User: My target is a DNA-binding protein from Hyphomicrobiales, and my binder is an antibody Fv. How does the starting design sit?

Target: MSKSATPLAGANGSGLPLAQDLMTGAPAIAAFMFGQDTETNRRRVYHAADKLGLPCFKLGGSLCARRSTILRWIEQQENAA

Starting design: VH: QVQLQESGPGLVKPSETLSLTCTVSGFLSSLSQIHWVRQAPGKGLEWLGVIDLEGDTNYNTPFTSRLTISVDTSKNQFSLKLSSVTAADTAVYYCARQLVGAFSHWGQGTLVTVSS VL: EIVLTQSPDFQSVTPKEKVTITCRASQSAKWNLHWYQQKPDQSPKLLIKHIVYSSSGIPSRFSGSGSGTDFTLTINSLEAEDAATYYCQQNKNALWTFGQGTKLEIK

This is the structural model for those sequences.
Amino acid sequence: MSKSATPLAGANGSGLPLAQDLMTGAPAIAAFMFGQDTETNRRRVYHAADKLGLPCFKLGGSLCARRSTILRWIEQQENAA
Amino acid sequence: QVQLQESGPGLVKPSETLSLTCTVSGFLSSLSQIHWVRQAPGKGLEWLGVIDLEGDTNYNTPFTSRLTISVDTSKNQFSLKLSSVTAADTAVYYCARQLVGAFSHWGQGTLVTVSS
Amino acid sequence: EIVLTQSPDFQSVTPKEKVTITCRASQSAKWNLHWYQQKPDQSPKLLIKHIVYSSSGIPSRFSGSGSGTDFTLTINSLEAEDAATYYCQQNKNALWTFGQGTKLEIK
Repeated sequence: MSKSATPLAGANGSGLPLAQDLMTGAPAIAAFMFGQDTETNRRRVYHAADKLGLPCFKLGGSLCARRSTILRWIEQQENAA
Repeated sequence: QVQLQESGPGLVKPSETLSLTCTVSGFLSSLSQIHWVRQAPGKGLEWLGVIDLEGDTNYNTPFTSRLTISVDTSKNQFSLKLSSVTAADTAVYYCARQLVGAFSHWGQGTLVTVSS
Repeated sequence: EIVLTQSPDFQSVTPKEKVTITCRASQSAKWNLHWYQQKPDQSPKLLIKHIVYSSSGIPSRFSGSGSGTDFTLTINSLEAEDAATYYCQQNKNALWTFGQGTKLEIK
């Protein structure tokens, strides 16, 4: 049984519901950012949160981030002179 | 703003080594990766390999014996060497910057022709 | 390795129509599926990242959707300038692969 009951659908200028945009835990964030959840990539997530300004927050002790917020942060890096 | 530019000889003889440089201007986060992608005339995009700022590489399987990618972080220069070329290696070669996921910035590409 | 198969390979289209391009992955790509536009004699340009997120400056007529192994790029009201080749690309499993491309031409 597929757990994806609602297909992802995006549009320029439209936001995703929080439930589809939120990542909980370093494993999910590592897979999103680096393509694969590995111990090394989880360490990179924690390093980025601690030292590089990756926009994360804690929820019940778990590191969390919104995909949209991380991608906006990346665009800021890409557009800096 | 991040900009990438490929440079190198446009003509290479068969059996020799194709050598290109990608020069990146602008800010490179420590999370950045630089990719090489090529496109034979009239064909699709073919990923060759990737390198991070620490010099760790990963190559597409068909190229593991012939491809070397390297970095000089002091100059923000990334090099590609492809040995033992044939006419099948004639293509436009691109470098592209990845920062979390997709290739957000691409060079203009440089055509390399392999011919006697 | 994840193979991406696009459909159609080629489509002749009329301005103002809705165009749908599909990309099917041989294994789940999860969130790591992206779309590029390449106009003749130009470098590829990122349109959509991570299935649904538009890249900066991309017209709102472009949108992405899908999940798992089935992904779609939609151009809601085609303009003449959208004549180009479109590629999907995945980066799951530390290997990057592209679909074979879908060429759109204007009638």

Expert: Every structure and outcome here is a computed prediction, not a laboratory measurement. Numbering runs sequentially along each chain; binder residues carry VH or VL, and unlabelled residues are the target's.

VH Leu31, Leu99 and Val100 rest against hydrophobic helical residues, including Met33, Phe34 and Ile74. VL Trp31 and Tyr53 both meet Leu16 in a loop. Salt bridges join VH Asp52 to Arg44 and VL Lys49 to Glu75.

User: The first round combines VH A102P, F103M and S104D with VL W31S. VH Ala102 and Phe103 lack stable contacts, VH Ser104 hydrogen-bonds to Glu78, and VL Trp31 lies against Leu8, Leu16 and Arg67. Is this variant worse than the start?

Expert: Yes, it is predicted to be worse, so the start remains the incumbent. VL Ser31 only grazes Arg67, VH Asp104 puts negative charge beside Glu78, and the other two remain unengaged. Lost aromatic packing and repulsion may both contribute.

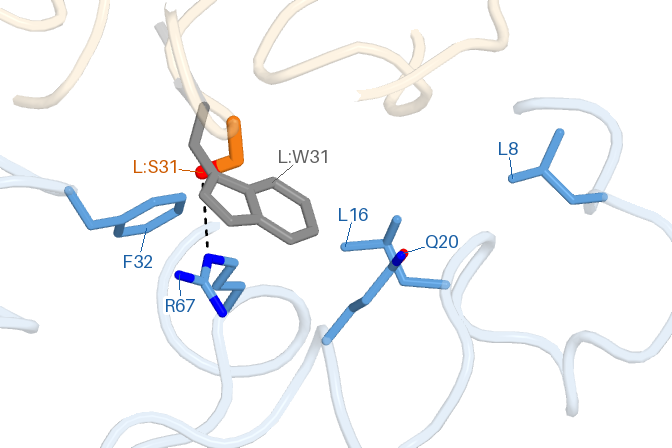
VL W31S near Leu8, Leu16 and Arg67, with the old side chain gray, the new orange and target residues blue. In every panel, a dashed line is a polar contact in that particular model; the text counts only contacts that most of the models share.

User: VL S56Y replaces a serine that brushes Glu75. If I keep only improvements, does it qualify?

Expert: It doesn't; predicted binding is flat. The tyrosine skims Glu75 and Asn79, probably burying too little surface to matter.

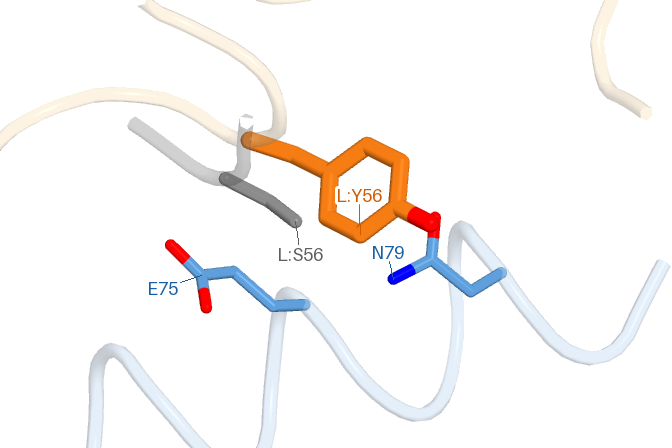
VL S56Y beside Glu75 and Asn79.

User: Consider VH V100I with VL N32D, S55V and N91Y. VH Val100 contacts Met33 and Ile74, and VL Asn32 hydrogen-bonds to Ala31's backbone. VL Ser55 grazes Glu75, and VL Asn91 grazes Phe34 and Gly35. Is this predicted to be the better binder?

Expert: No, predicted worse. VH Ile100 adds Phe32 and Leu71, and VL Tyr91 meets Gly35, but VL Val55 disengages and VL Asp32 loses the hydrogen bond. Aspartate's side chain cannot donate to a backbone carbonyl, which may outweigh the added packing.

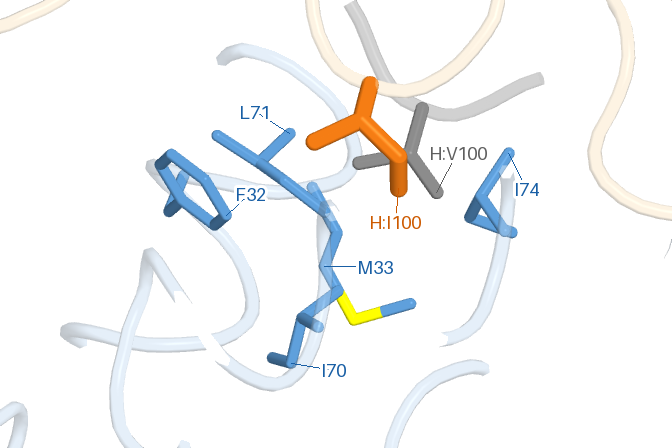
VH V100I among Phe32, Met33, Leu71 and Ile74.

User: VL K92S replaces a lysine in light contact with Gly35. Does it lose affinity?

Expert: No, it gains predicted affinity and becomes the incumbent. Serine touches Gly35 just as lightly, so local contacts don't explain the gain. The effect may be indirect, since VH Val100 now also reaches Phe32, Ile70 and Leu71.

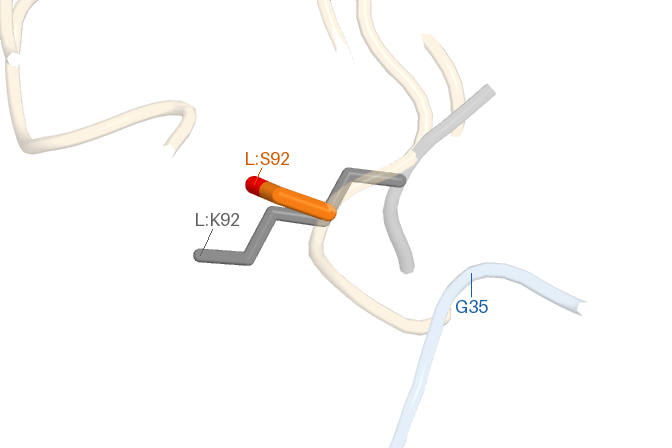
VL K92S beside Gly35.

User: Next come VH R97H and Q98T with VL S28M and N32F. VH Arg97 forms a salt bridge with Glu78, VH Gln98 brushes Met33 and Phe34, VL Ser28 is unengaged, and VL Asn32 hydrogen-bonds to the Ala31 and Gly35 backbones. How would you describe the impact?

Expert: Strongly negative, by prediction. VH His97 contacts Glu78 without the salt bridge, VH Thr98 grazes it, and VL Met28 stays unengaged. VL Phe32 trades hydrogen bonds for packing against target Phe32 and Gly35. VH Asp52 also loses its bridge to Arg44, so lost polar pairings plausibly add up.

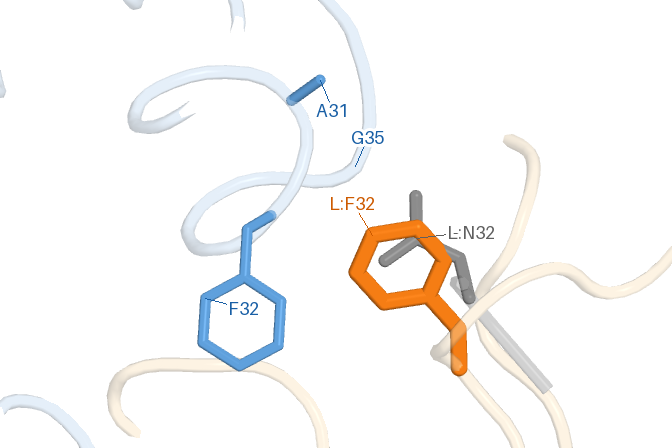
VL N32F with target Ala31, Phe32 and Gly35.

User: Take VH Q33L, D52W and G101M with VL Y53V. VH Gln33 skims Phe34 and Arg44, VH Asp52 pairs with Arg44, and VH Gly101 shares a backbone hydrogen bond with Met33. VL Tyr53 nestles among Gly13, Leu16, Arg67, Ser68 and Leu71, hydrogen-bonding to Asp21. Is this worse than the incumbent?

Expert: Yes, modelled binding is worse. VH Leu33 meets Phe34 and VH Trp52 meets Arg44, but VH Met101 loses contact and VL Val53 scarcely reaches Leu71. Vacating the tyrosine's pocket and losing the backbone bond are likely costs.

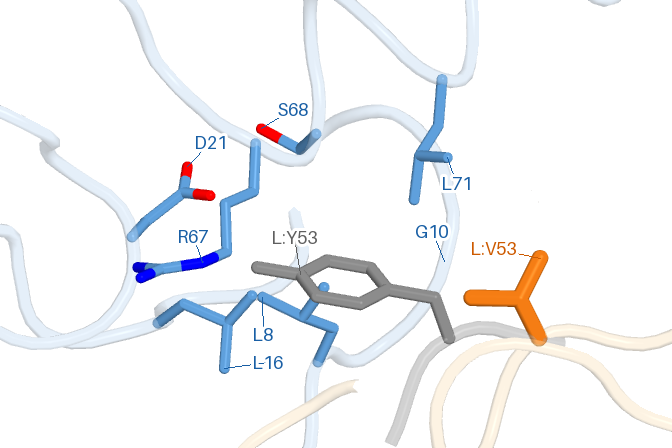
VL Y53V among Leu16, Asp21, Arg67 and Leu71.

User: VH Q98K and V100Y replace a glutamine grazing Met33 and Phe34 and a valine contacting Phe32, Met33, Ile70, Leu71 and Ile74. Does the pair earn a place in a budget for improvements only?

Expert: It doesn't; predicted binding goes down. The lysine keeps the faint contacts, while the tyrosine swaps Phe32, Ile70 and Leu71 for Phe34, Trp73 and Gln77. VH Arg97 loses its salt bridge and VH Leu99 its packing, suggesting that the ring displaces its neighbours.

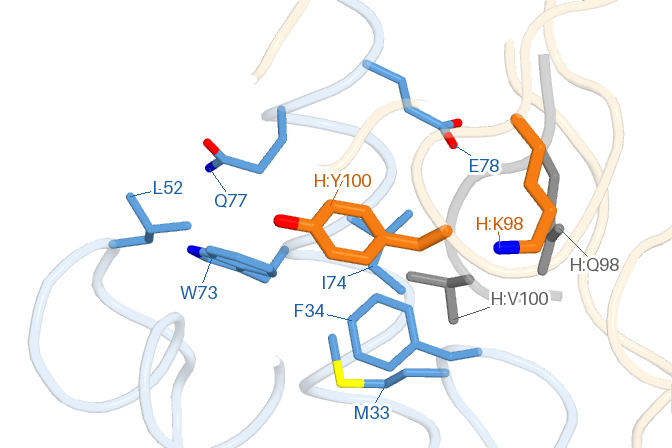
VH V100Y and Q98K near Met33, Phe34, Trp73 and Ile74.

User: VH H105R changes a histidine that just reaches Glu78. Is it predicted to bind better?

Expert: No, predicted comparable, so the incumbent stays. Arginine forms a salt bridge with Glu78, but the cost of shedding water may cancel the benefit.

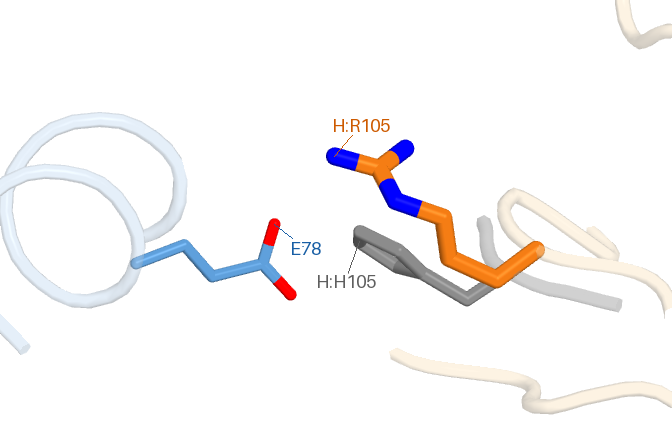
VH H105R beside Glu78.

User: Now VL Y53W and N93D. The tyrosine fills the pocket around Leu16 and Leu71 and bonds to Asp21; the asparagine brushes Gly35 and Gln36. Is affinity lost?

Expert: No, computed affinity rises, and both substitutions carry forward. Tryptophan keeps the pocket contacts and gives up the Asp21 bond, instead resting against Asn12 and hydrogen-bonding to its backbone. VL Asp93 merely skims Gln36. The larger ring seems the likelier contributor, though neither change is isolated.

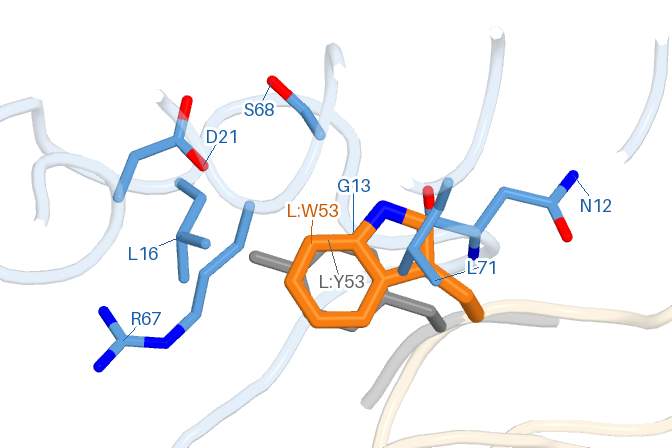
VL Y53W among Asn12, Leu16, Asp21 and Leu71.

User: VH V100N and VL W53G replace the valine against Met33 and Ile74 and that pocket tryptophan. What is the expected impact?

Expert: Very negative, most likely. VH Asn100 retains both contacts, but VL Gly53 has no lasting ones. With no side chain to fill the pocket, glycine probably accounts for much of the predicted drop, though placing an amide against hydrophobic residues may also cost.

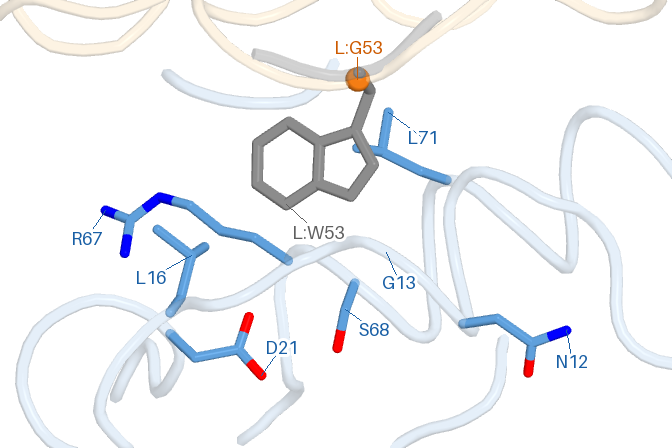
VL W53G with Asn12, Leu16, Arg67 and Leu71.

User: This round joins VH G101V to VL S54Y, S92R and D93E. VH Gly101 and VL Ser54 make backbone hydrogen bonds with Met33 and Asn12 respectively. VL Ser92 and Asp93 graze Gln36, the serine also Gly35. Is it worse than the incumbent?

Expert: Yes, predicted far worse. VH Val101 touches Met33 without the bond, VL Tyr54 meets Leu8, VL Arg92 brushes Gly35, and VL Glu93 bonds backbone to backbone with Gly35. The binder shifts, and VL Trp53 loses Leu16. Both replacements of VH Gly101 lose its hydrogen bond, so a side chain may fit poorly there.

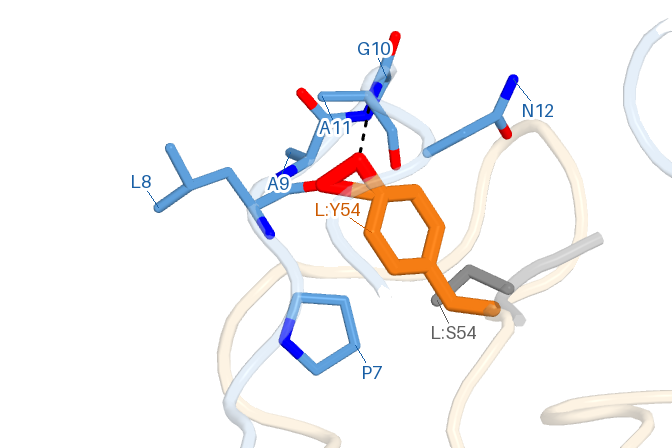
VL S54Y along the stretch from Pro7 to Asn12.

User: VH L99I and VL N91L replace a leucine against Ile74 and an asparagine skimming Phe34 and Gly35. Do they qualify as an improvement?

Expert: They don't; modelled binding goes down. Isoleucine keeps Ile74, the new leucine meets Gly35, and VL Asn32 loses its Gly35 bond. These small changes leave the cause unclear.

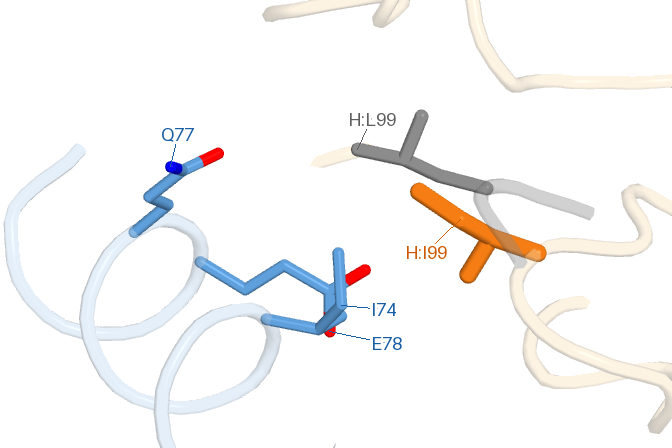
VH L99I near Ile74, Gln77 and Glu78.

User: VH L99Y alone replaces that same leucine on Ile74. Is it predicted to be the better binder?

Expert: No, predicted comparable. Tyrosine keeps Ile74, reaches Gln77 and Glu78, and hydrogen-bonds to Gln77. These polar partners may be equally well served by water.

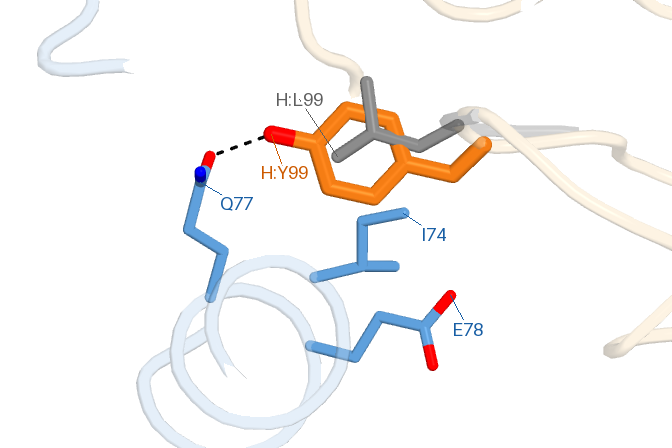
VH L99Y near Ile74, Gln77 and Glu78.

User: VL W96I replaces a tryptophan in marginal contact with Phe34. Does it lose affinity?

Expert: No, predicted affinity is preserved, and the incumbent stays. Isoleucine makes no stable contact, suggesting that the ring contributes little. The bond from VL Asn32 to Gly35 disappears here too, so that loss alone need not hurt.

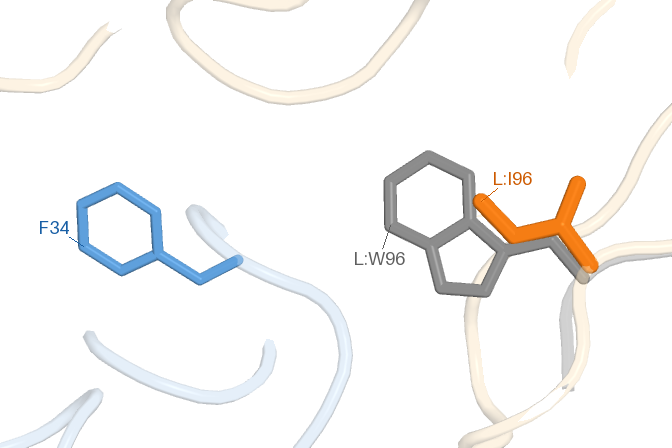
VL W96I beside Phe34.

User: Consider VH Q33F with VL W53F, S54L and S55E. VH Gln33 grazes Phe34 and Arg44, VL Trp53 fills its pocket and, like VL Ser54, bonds to Asn12, while VL Ser55 is unengaged. How would you describe the impact?

Expert: Positive, the predictions suggest, making this the incumbent. VH Phe33 lies against Phe34 and Arg44, suitable partners for an aromatic ring. VL Phe53 keeps the pocket but releases Asn12, while VL Leu54 contacts Ala11 and shares a backbone bond with it. VL Glu55 sits near the like-charged Glu75, a possible cost that the added packing may outweigh. No substitution can take sole credit.

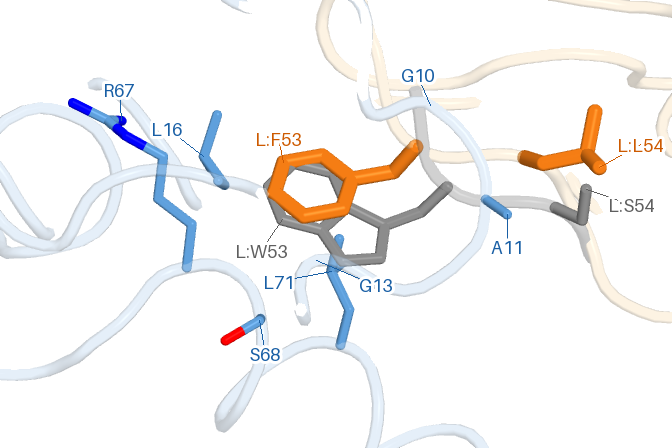
VL W53F and S54L among Ala11, Leu16, Arg67 and Leu71.

User: Which design is best overall, and what does this target want?

Expert: The best carries VH Q33F and VL Y53F, S54L, S55E, K92S and N93D, and is predicted to bind far better than the start, with a confidently modelled interface.

Final design: VH: QVQLQESGPGLVKPSETLSLTCTVSGFLSSLSFIHWVRQAPGKGLEWLGVIDLEGDTNYNTPFTSRLTISVDTSKNQFSLKLSSVTAADTAVYYCARQLVGAFSHWGQGTLVTVSS VL: EIVLTQSPDFQSVTPKEKVTITCRASQSAKWNLHWYQQKPDQSPKLLIKHIVFLESGIPSRFSGSGSGTDFTLTINSLEAEDAATYYCQQNSDALWTFGQGTKLEIK

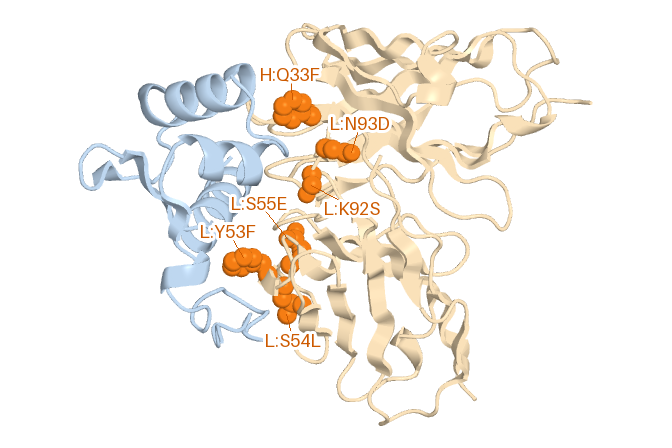
The final complex, with the target pale blue, the binder pale orange and side chains differing from the start as orange spheres.

The predictions favor an aromatic at VL 53 against Leu16, Arg67 and Leu71, compact hydrophobic valine at VH 100, and glycine at VH 101. They also favor keeping VL Trp31 for packing, VL Asn32 for hydrogen bonding to the target's backbone, and VH Asp52 and Arg97 opposite Arg44 and Glu78. Phenylalanine appears to suit VH 33. Most of this is inferred from combined substitutions; only serine at VL 92 improves predicted binding in isolation.

They disfavor small residues at VL 31 or 53, a bulky or polar residue at VH 100, and replacing VL Asn32 or VH Gly101. Extra contacts around Gln77 and Glu78 bring no clear predicted gain.